# Side-chain changes in a nanobody against a DUF4313 protein

A glycine, with no side chain in the way, offers its backbone as a hydrogen-bond partner on a strand of the target, a bacterial DUF4313 domain-containing protein. Leucines on the strands and prolines in the loops add nonpolar surface to the site.

The target sequence: MKKHLEMESRFSGKVTLELEINSYMDNNRLYIGLVEVGGEYPEPFADLTVNISAPCPDYCGYVDTNNCPELEGFIEKHGLGEFTGLMGGSGFCSYPLYLFNPEKLREAAPEDMELFERTVMGITPERQKEERRAL

The starting binder, a nanobody (VHH): QLQLVETGGGLVKPGGSLRLSCVVSGFTVSDHFMAWVRQAPGKELEWVSSILGKLGLTYYEDSVKGRFTISTDNAKNTLYLQMSSLKPEDTAVYYCARYSFDDSDDPYDHWGQGTQVTVSS

Residues are numbered sequentially along each chain, not by an antibody scheme. All structures and effects on binding described here are computed predictions, not laboratory measurements. Each round alters the parent sequence, meaning the best design so far.

## S100G

Binder Ser100, in CDR3, only grazes target Pro55. Would you expect S100G to loosen the binder's hold?

Yes, the predicted hold loosens, and the parent sequence stays. No reliable binding pose emerges. So slight a contact explains little, though glycine may make the loop too flexible.

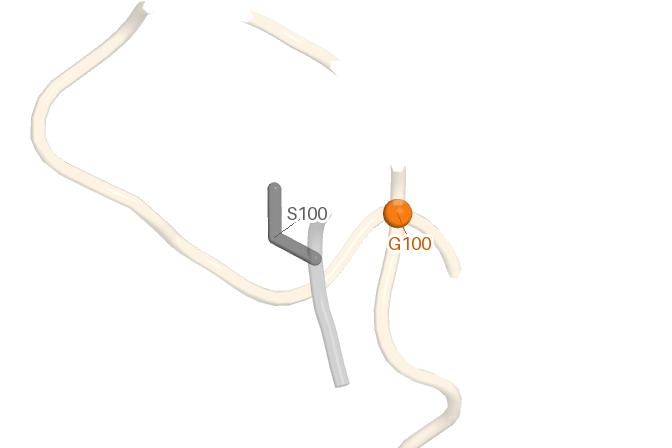
The S100G site, with the old side chain gray and the new residue orange; target residues, blue in close-ups, are too distant to be drawn here. Here and below, any dashes link polar atoms that lie close in one sampled model; the description keeps to bonds found in a majority of the models.

## F33V

Binder Phe33, in CDR1, rests against target Pro57 and Leu86. Assume F33V is introduced: is binding predicted to drop?

Yes, steeply, and the change is set aside. The model cannot place the variant with confidence. Valine is nonpolar but short, and probably fails to reach across this patch.

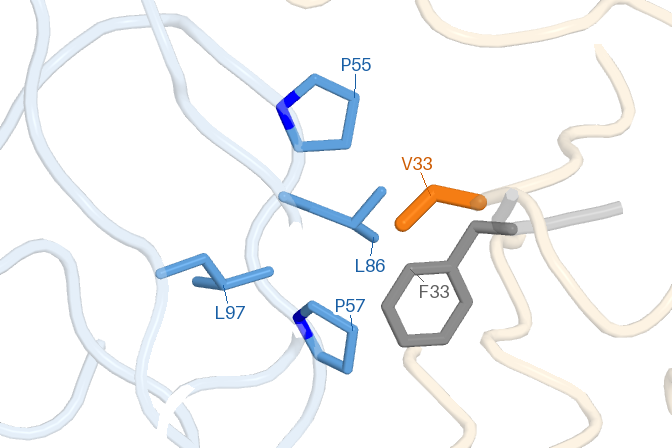
F33V with target Pro55, Pro57, Leu86 and Leu97.

## F33W

F33W puts a larger ring where binder Phe33 meets target Pro57 and Leu86. In your opinion, does it push affinity up or down?

Far down, by prediction, so Phe33 stays for this round. No dependable pose is found. Tryptophan may be too bulky, which alongside the valine result suggests a site particular about size and shape.

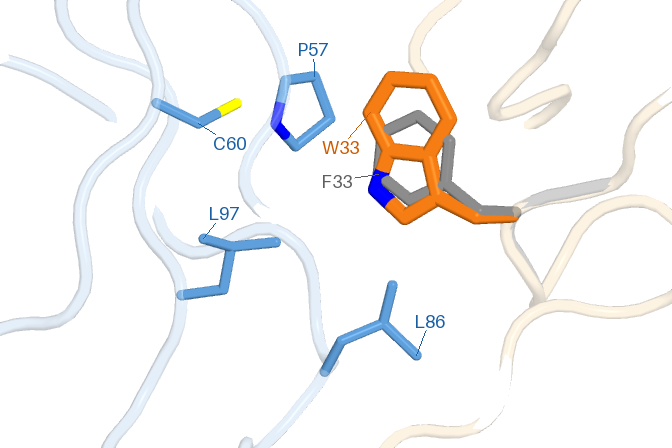
F33W laid onto the parent's pose, with target Pro57, Cys60, Leu86 and Leu97.

## L57I

Binder Leu57, in CDR2, lies against target Leu99. Would you expect L57I to weaken the grip?

No, the modelled grip tightens, and L57I enters the parent sequence. Ile57 still meets target Leu99. Binder Tyr59 gains contact with target Ala134 and binder Tyr99 with target Leu135, while binder Leu52 loses target Leu86. Branching nearer the backbone may settle CDR2 differently while preserving the nonpolar pairing.

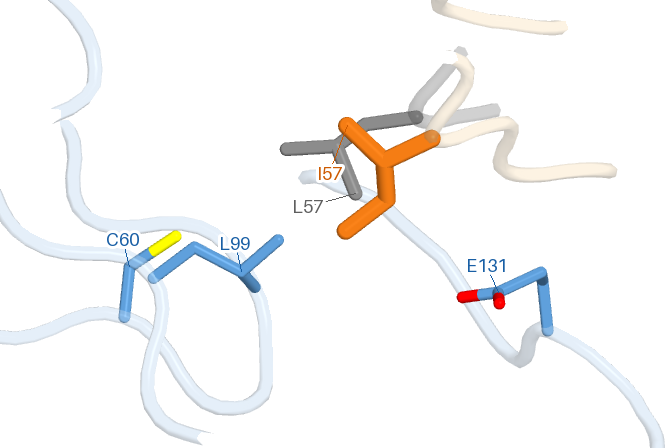
L57I with target Cys60, Leu99 and Glu131.

## S50H/T58R

Binder Ser50 and Thr58, in CDR2, make no lasting contact with the target. If S50H/T58R is introduced, is binding predicted to fall?

Yes, sharply, and neither change is kept. The complex becomes uncertain, and no lost contact explains why. Either larger side chain might disturb the loop.

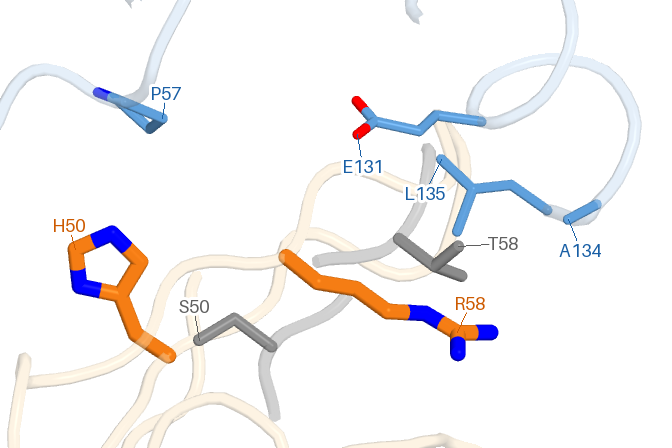
S50H/T58R with target Pro57, Glu131, Ala134 and Leu135.

## F101W/D103H

In CDR3, binder Phe101 touches target Pro55, Leu86 and Leu97, and its backbone hydrogen-bonds to that of target Gly89. Binder Asp103 bonds to the backbone of target Gly91. Which way do you think F101W/D103H moves affinity?

Predicted affinity falls a long way, leaving the parent sequence unchanged. There is no trustworthy pose. Added bulk could disrupt either hydrogen bond, but the two effects cannot be separated.

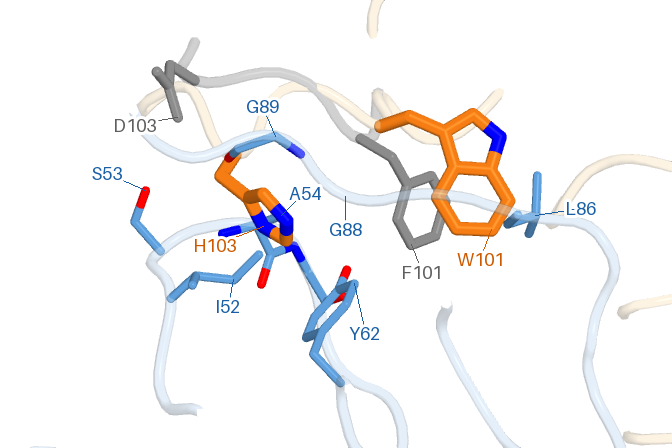
F101W/D103H laid onto the parent's pose, with target residues including Pro55, Tyr62, Leu86 and Gly89.

## K54Y/T58H

In CDR2, binder Lys54 hydrogen-bonds to the backbone of target Thr84, while binder Thr58 has no regular partner on the target. Should K54Y/T58H loosen the hold?

Yes, the computed hold is far looser, and the pair is dropped. The binder is not reliably placed. Losing the lysine's hydrogen bond is one possible cause. Both unfavorable CDR2 pairs also replace Thr58, so its role remains open.

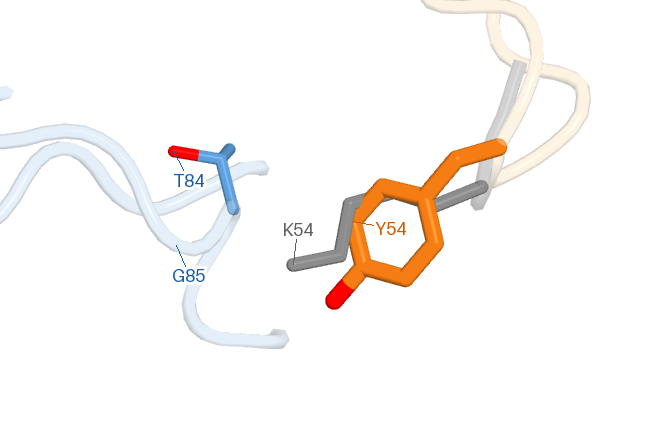
K54Y with target Thr84 and Gly85.

## D103Y

Binder Asp103 hydrogen-bonds to the backbone of target Gly91. Suppose D103Y is made alone: is binding predicted to drop?

Yes, greatly, so aspartate remains. No convincing complex forms. A compact carboxylate suits a backbone NH group, and tyrosine's long ring probably cannot reproduce that geometry.

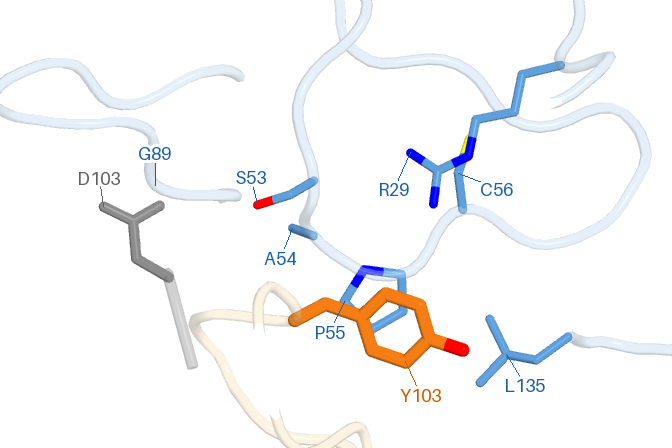
D103Y laid onto the parent's pose, with target residues including Ser53, Ala54, Pro55 and Gly89.

## F33L

Binder Phe33 still leans on target Pro57 and Leu86. Would you say F33L sends affinity up or down?

Up, by a large predicted margin, and F33L joins L57I in the parent sequence. Leu33 keeps target Pro57 but gives up target Leu86, which binder Leu52 regains. Binder Trp47 and Tyr59 both lose target Ala134. Leucine reaches farther than valine and is smaller than either aromatic residue, so it plausibly fills the space without crowding it.

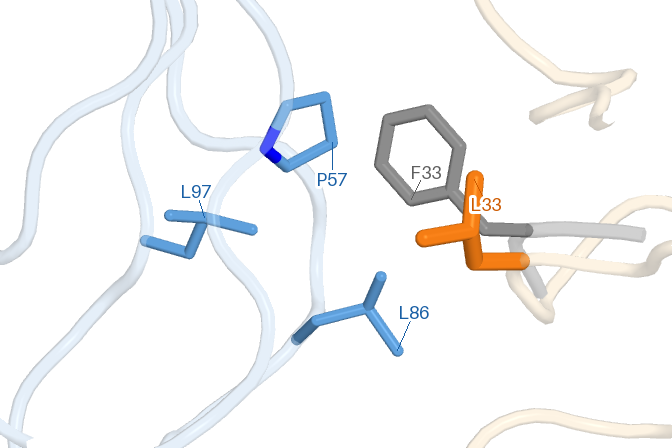
F33L with target Pro57, Leu86 and Leu97.

## Y99W/S100W

In CDR3, binder Tyr99 sits against target Pro55, which binder Ser100 merely brushes. Do you expect Y99W/S100W to slacken the hold?

Yes, the predicted hold is much weaker, and the parent sequence stands. The model settles on no clear pose. Two adjacent tryptophans may overfill the space by the proline, though either could be responsible.

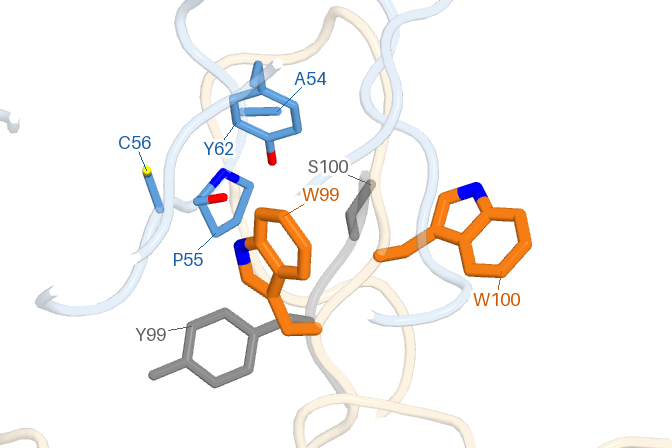
Y99W/S100W laid onto the parent's pose, with target Ala54, Pro55, Cys56 and Tyr62.

## L55G/Y59F

In CDR2, binder Leu55 touches target Glu82, Thr84 and Leu99. Binder Tyr59 lies on target Pro57 and Asp58 and hydrogen-bonds to the latter's backbone. With L55G/Y59F in place, is binding predicted to decline?

Yes, severely, and the pair is discarded. No pose can be trusted. Glycine removes a packing side chain and phenylalanine removes a hydrogen-bonding hydroxyl, so either loss, or both, could account for the result.

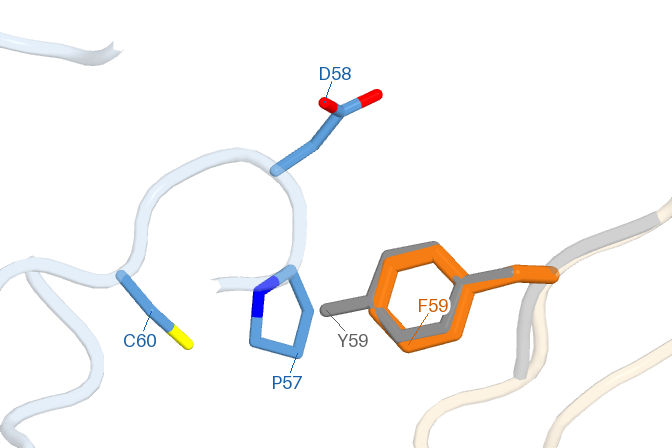
Y59F laid onto the parent's pose, with target Pro57, Asp58 and Cys60.

## D103P

Binder Asp103 now touches target Ser90 as well as bonding to the backbone of target Gly91. What is your view: does D103P raise or lower affinity?

It lowers computed affinity greatly and is not kept. The binding arrangement becomes doubtful. Proline restricts the backbone and, like tyrosine, lacks the carboxylate, which supports the idea that aspartate's polar contact matters.

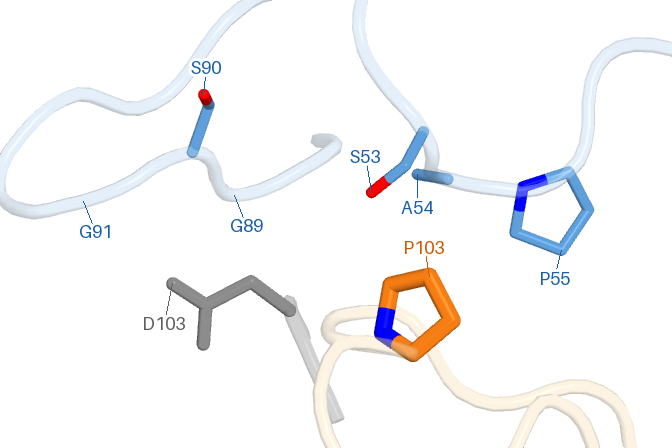
D103P laid onto the parent's pose, with target residues including Gly89, Ser90 and Gly91.

## Y108F

Binder Tyr108, in CDR3, has no persistent target contact. Would you expect Y108F to loosen the hold?

No, the predicted hold is about the same, and the parent sequence is retained. Phe108 makes no steady contact either, so the hydroxyl seems to contribute little.

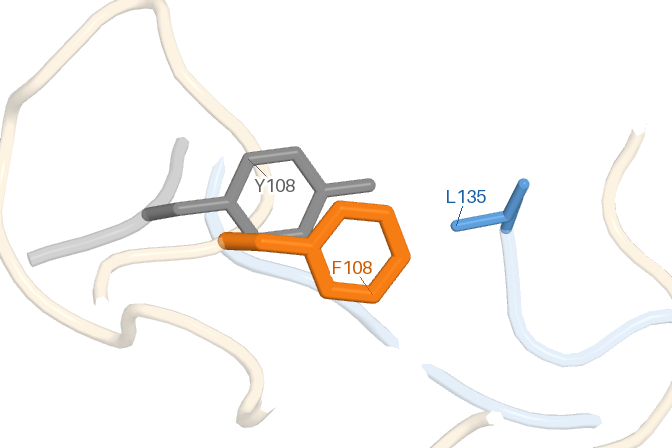
Y108F with target Leu135.

## L52G

Binder Leu52, in CDR2, nestles against target Thr84 and Leu86. Assume L52G is made: is binding predicted to suffer?

Yes, heavily, so leucine stays. The variant has no well-defined pose. Removing the side chain probably leaves a gap over the target and may also loosen CDR2.

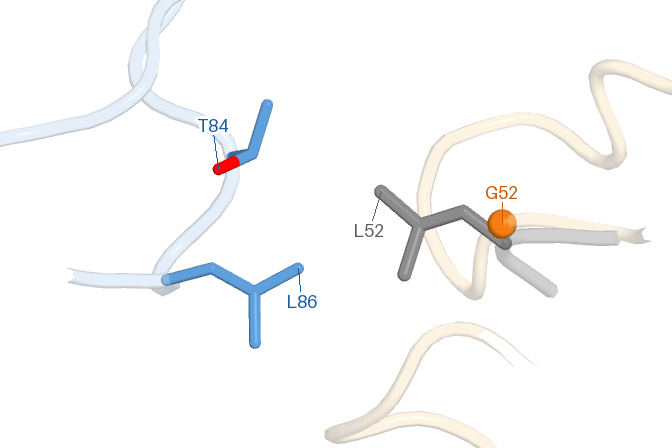
L52G laid onto the parent's pose, with target Thr84 and Leu86.

## Y59W

Binder Tyr59 covers target Pro57 and Asp58, with a hydrogen bond to the Asp58 backbone. In which direction do you think Y59W pushes affinity?

Down, in the prediction, and tyrosine is kept. Trp59 preserves both the packing and the hydrogen bond, but binder Leu55 loses target Leu99. The larger ring may keep its own contacts at the cost of shifting the rest of CDR2.

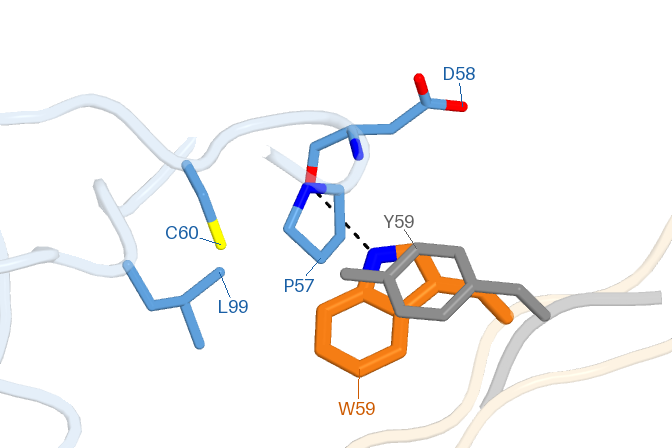
Y59W with target Pro57, Asp58, Cys60 and Leu99.

## H32N/Y99N

Binder His32, in CDR1, just skims target Leu86, and binder Tyr99 rests on target Pro55. Would you expect H32N/Y99N to weaken the hold?

No, the modelled hold strengthens, and both changes are carried forward. Asn32 still skims target Leu86 and Asn99 still meets target Pro55, while binder Leu52 loses target Leu86. These contacts do not explain the gain, and neither change can be credited alone.

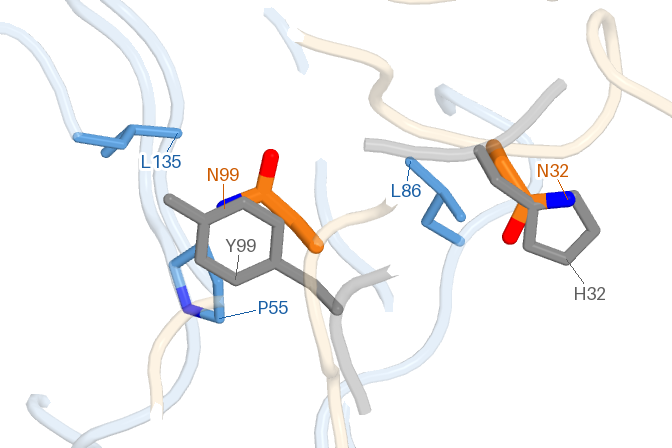
H32N/Y99N with target Pro55, Leu86 and Leu135.

## H32N/F33L/L57I/Y99N and what the target wants

The best design overall carries H32N/F33L/L57I/Y99N. It has a confidently modelled interface and is predicted to bind far better than the start.

Its sequence: QLQLVETGGGLVKPGGSLRLSCVVSGFTVSDNLMAWVRQAPGKELEWVSSILGKLGITYYEDSVKGRFTISTDNAKNTLYLQMSSLKPEDTAVYYCARNSFDDSDDPYDHWGQGTQVTVSS

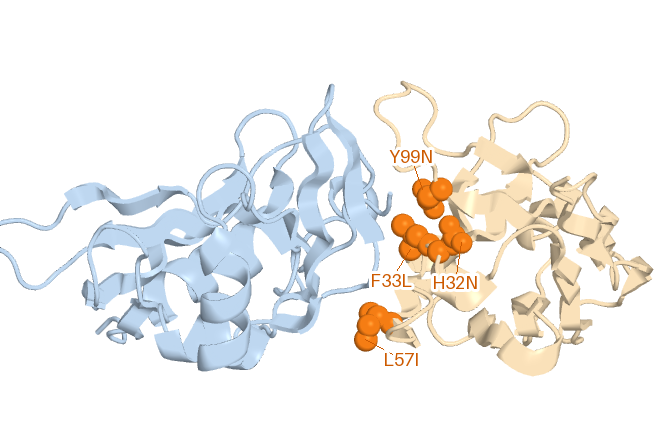
The whole final complex, with the target pale blue, the binder pale orange and the side chains that differ from the start as orange spheres.

The predictions favor medium-sized aliphatic side chains across CDR1 and CDR2. Binder Leu33 fits target Pro57, binder Ile57 meets target Leu99, and binder Leu52 lies on target Thr84. Binder Leu55 spans target Glu82, Thr84 and Leu99, although it is never changed alone.

They also favor keeping the hydrogen bonds to the target's backbone, from binder Tyr59 to target Asp58, binder Asp103 to target Gly91, and the backbone of binder Phe101 to target Gly89. Phe101, likewise never changed alone, also covers target Pro55, Leu86 and Gly88. Binder position 99 needs no ring to reach target Pro55, at least when asparagine also occupies binder position 32.

In the binder, the predictions argue against glycine at 52 or 100, valine or tryptophan at 33, tryptophan at 59, and tyrosine or proline at 103. Every variant that introduces tryptophan ranks lower, so this surface appears to reward a close fit more than added bulk.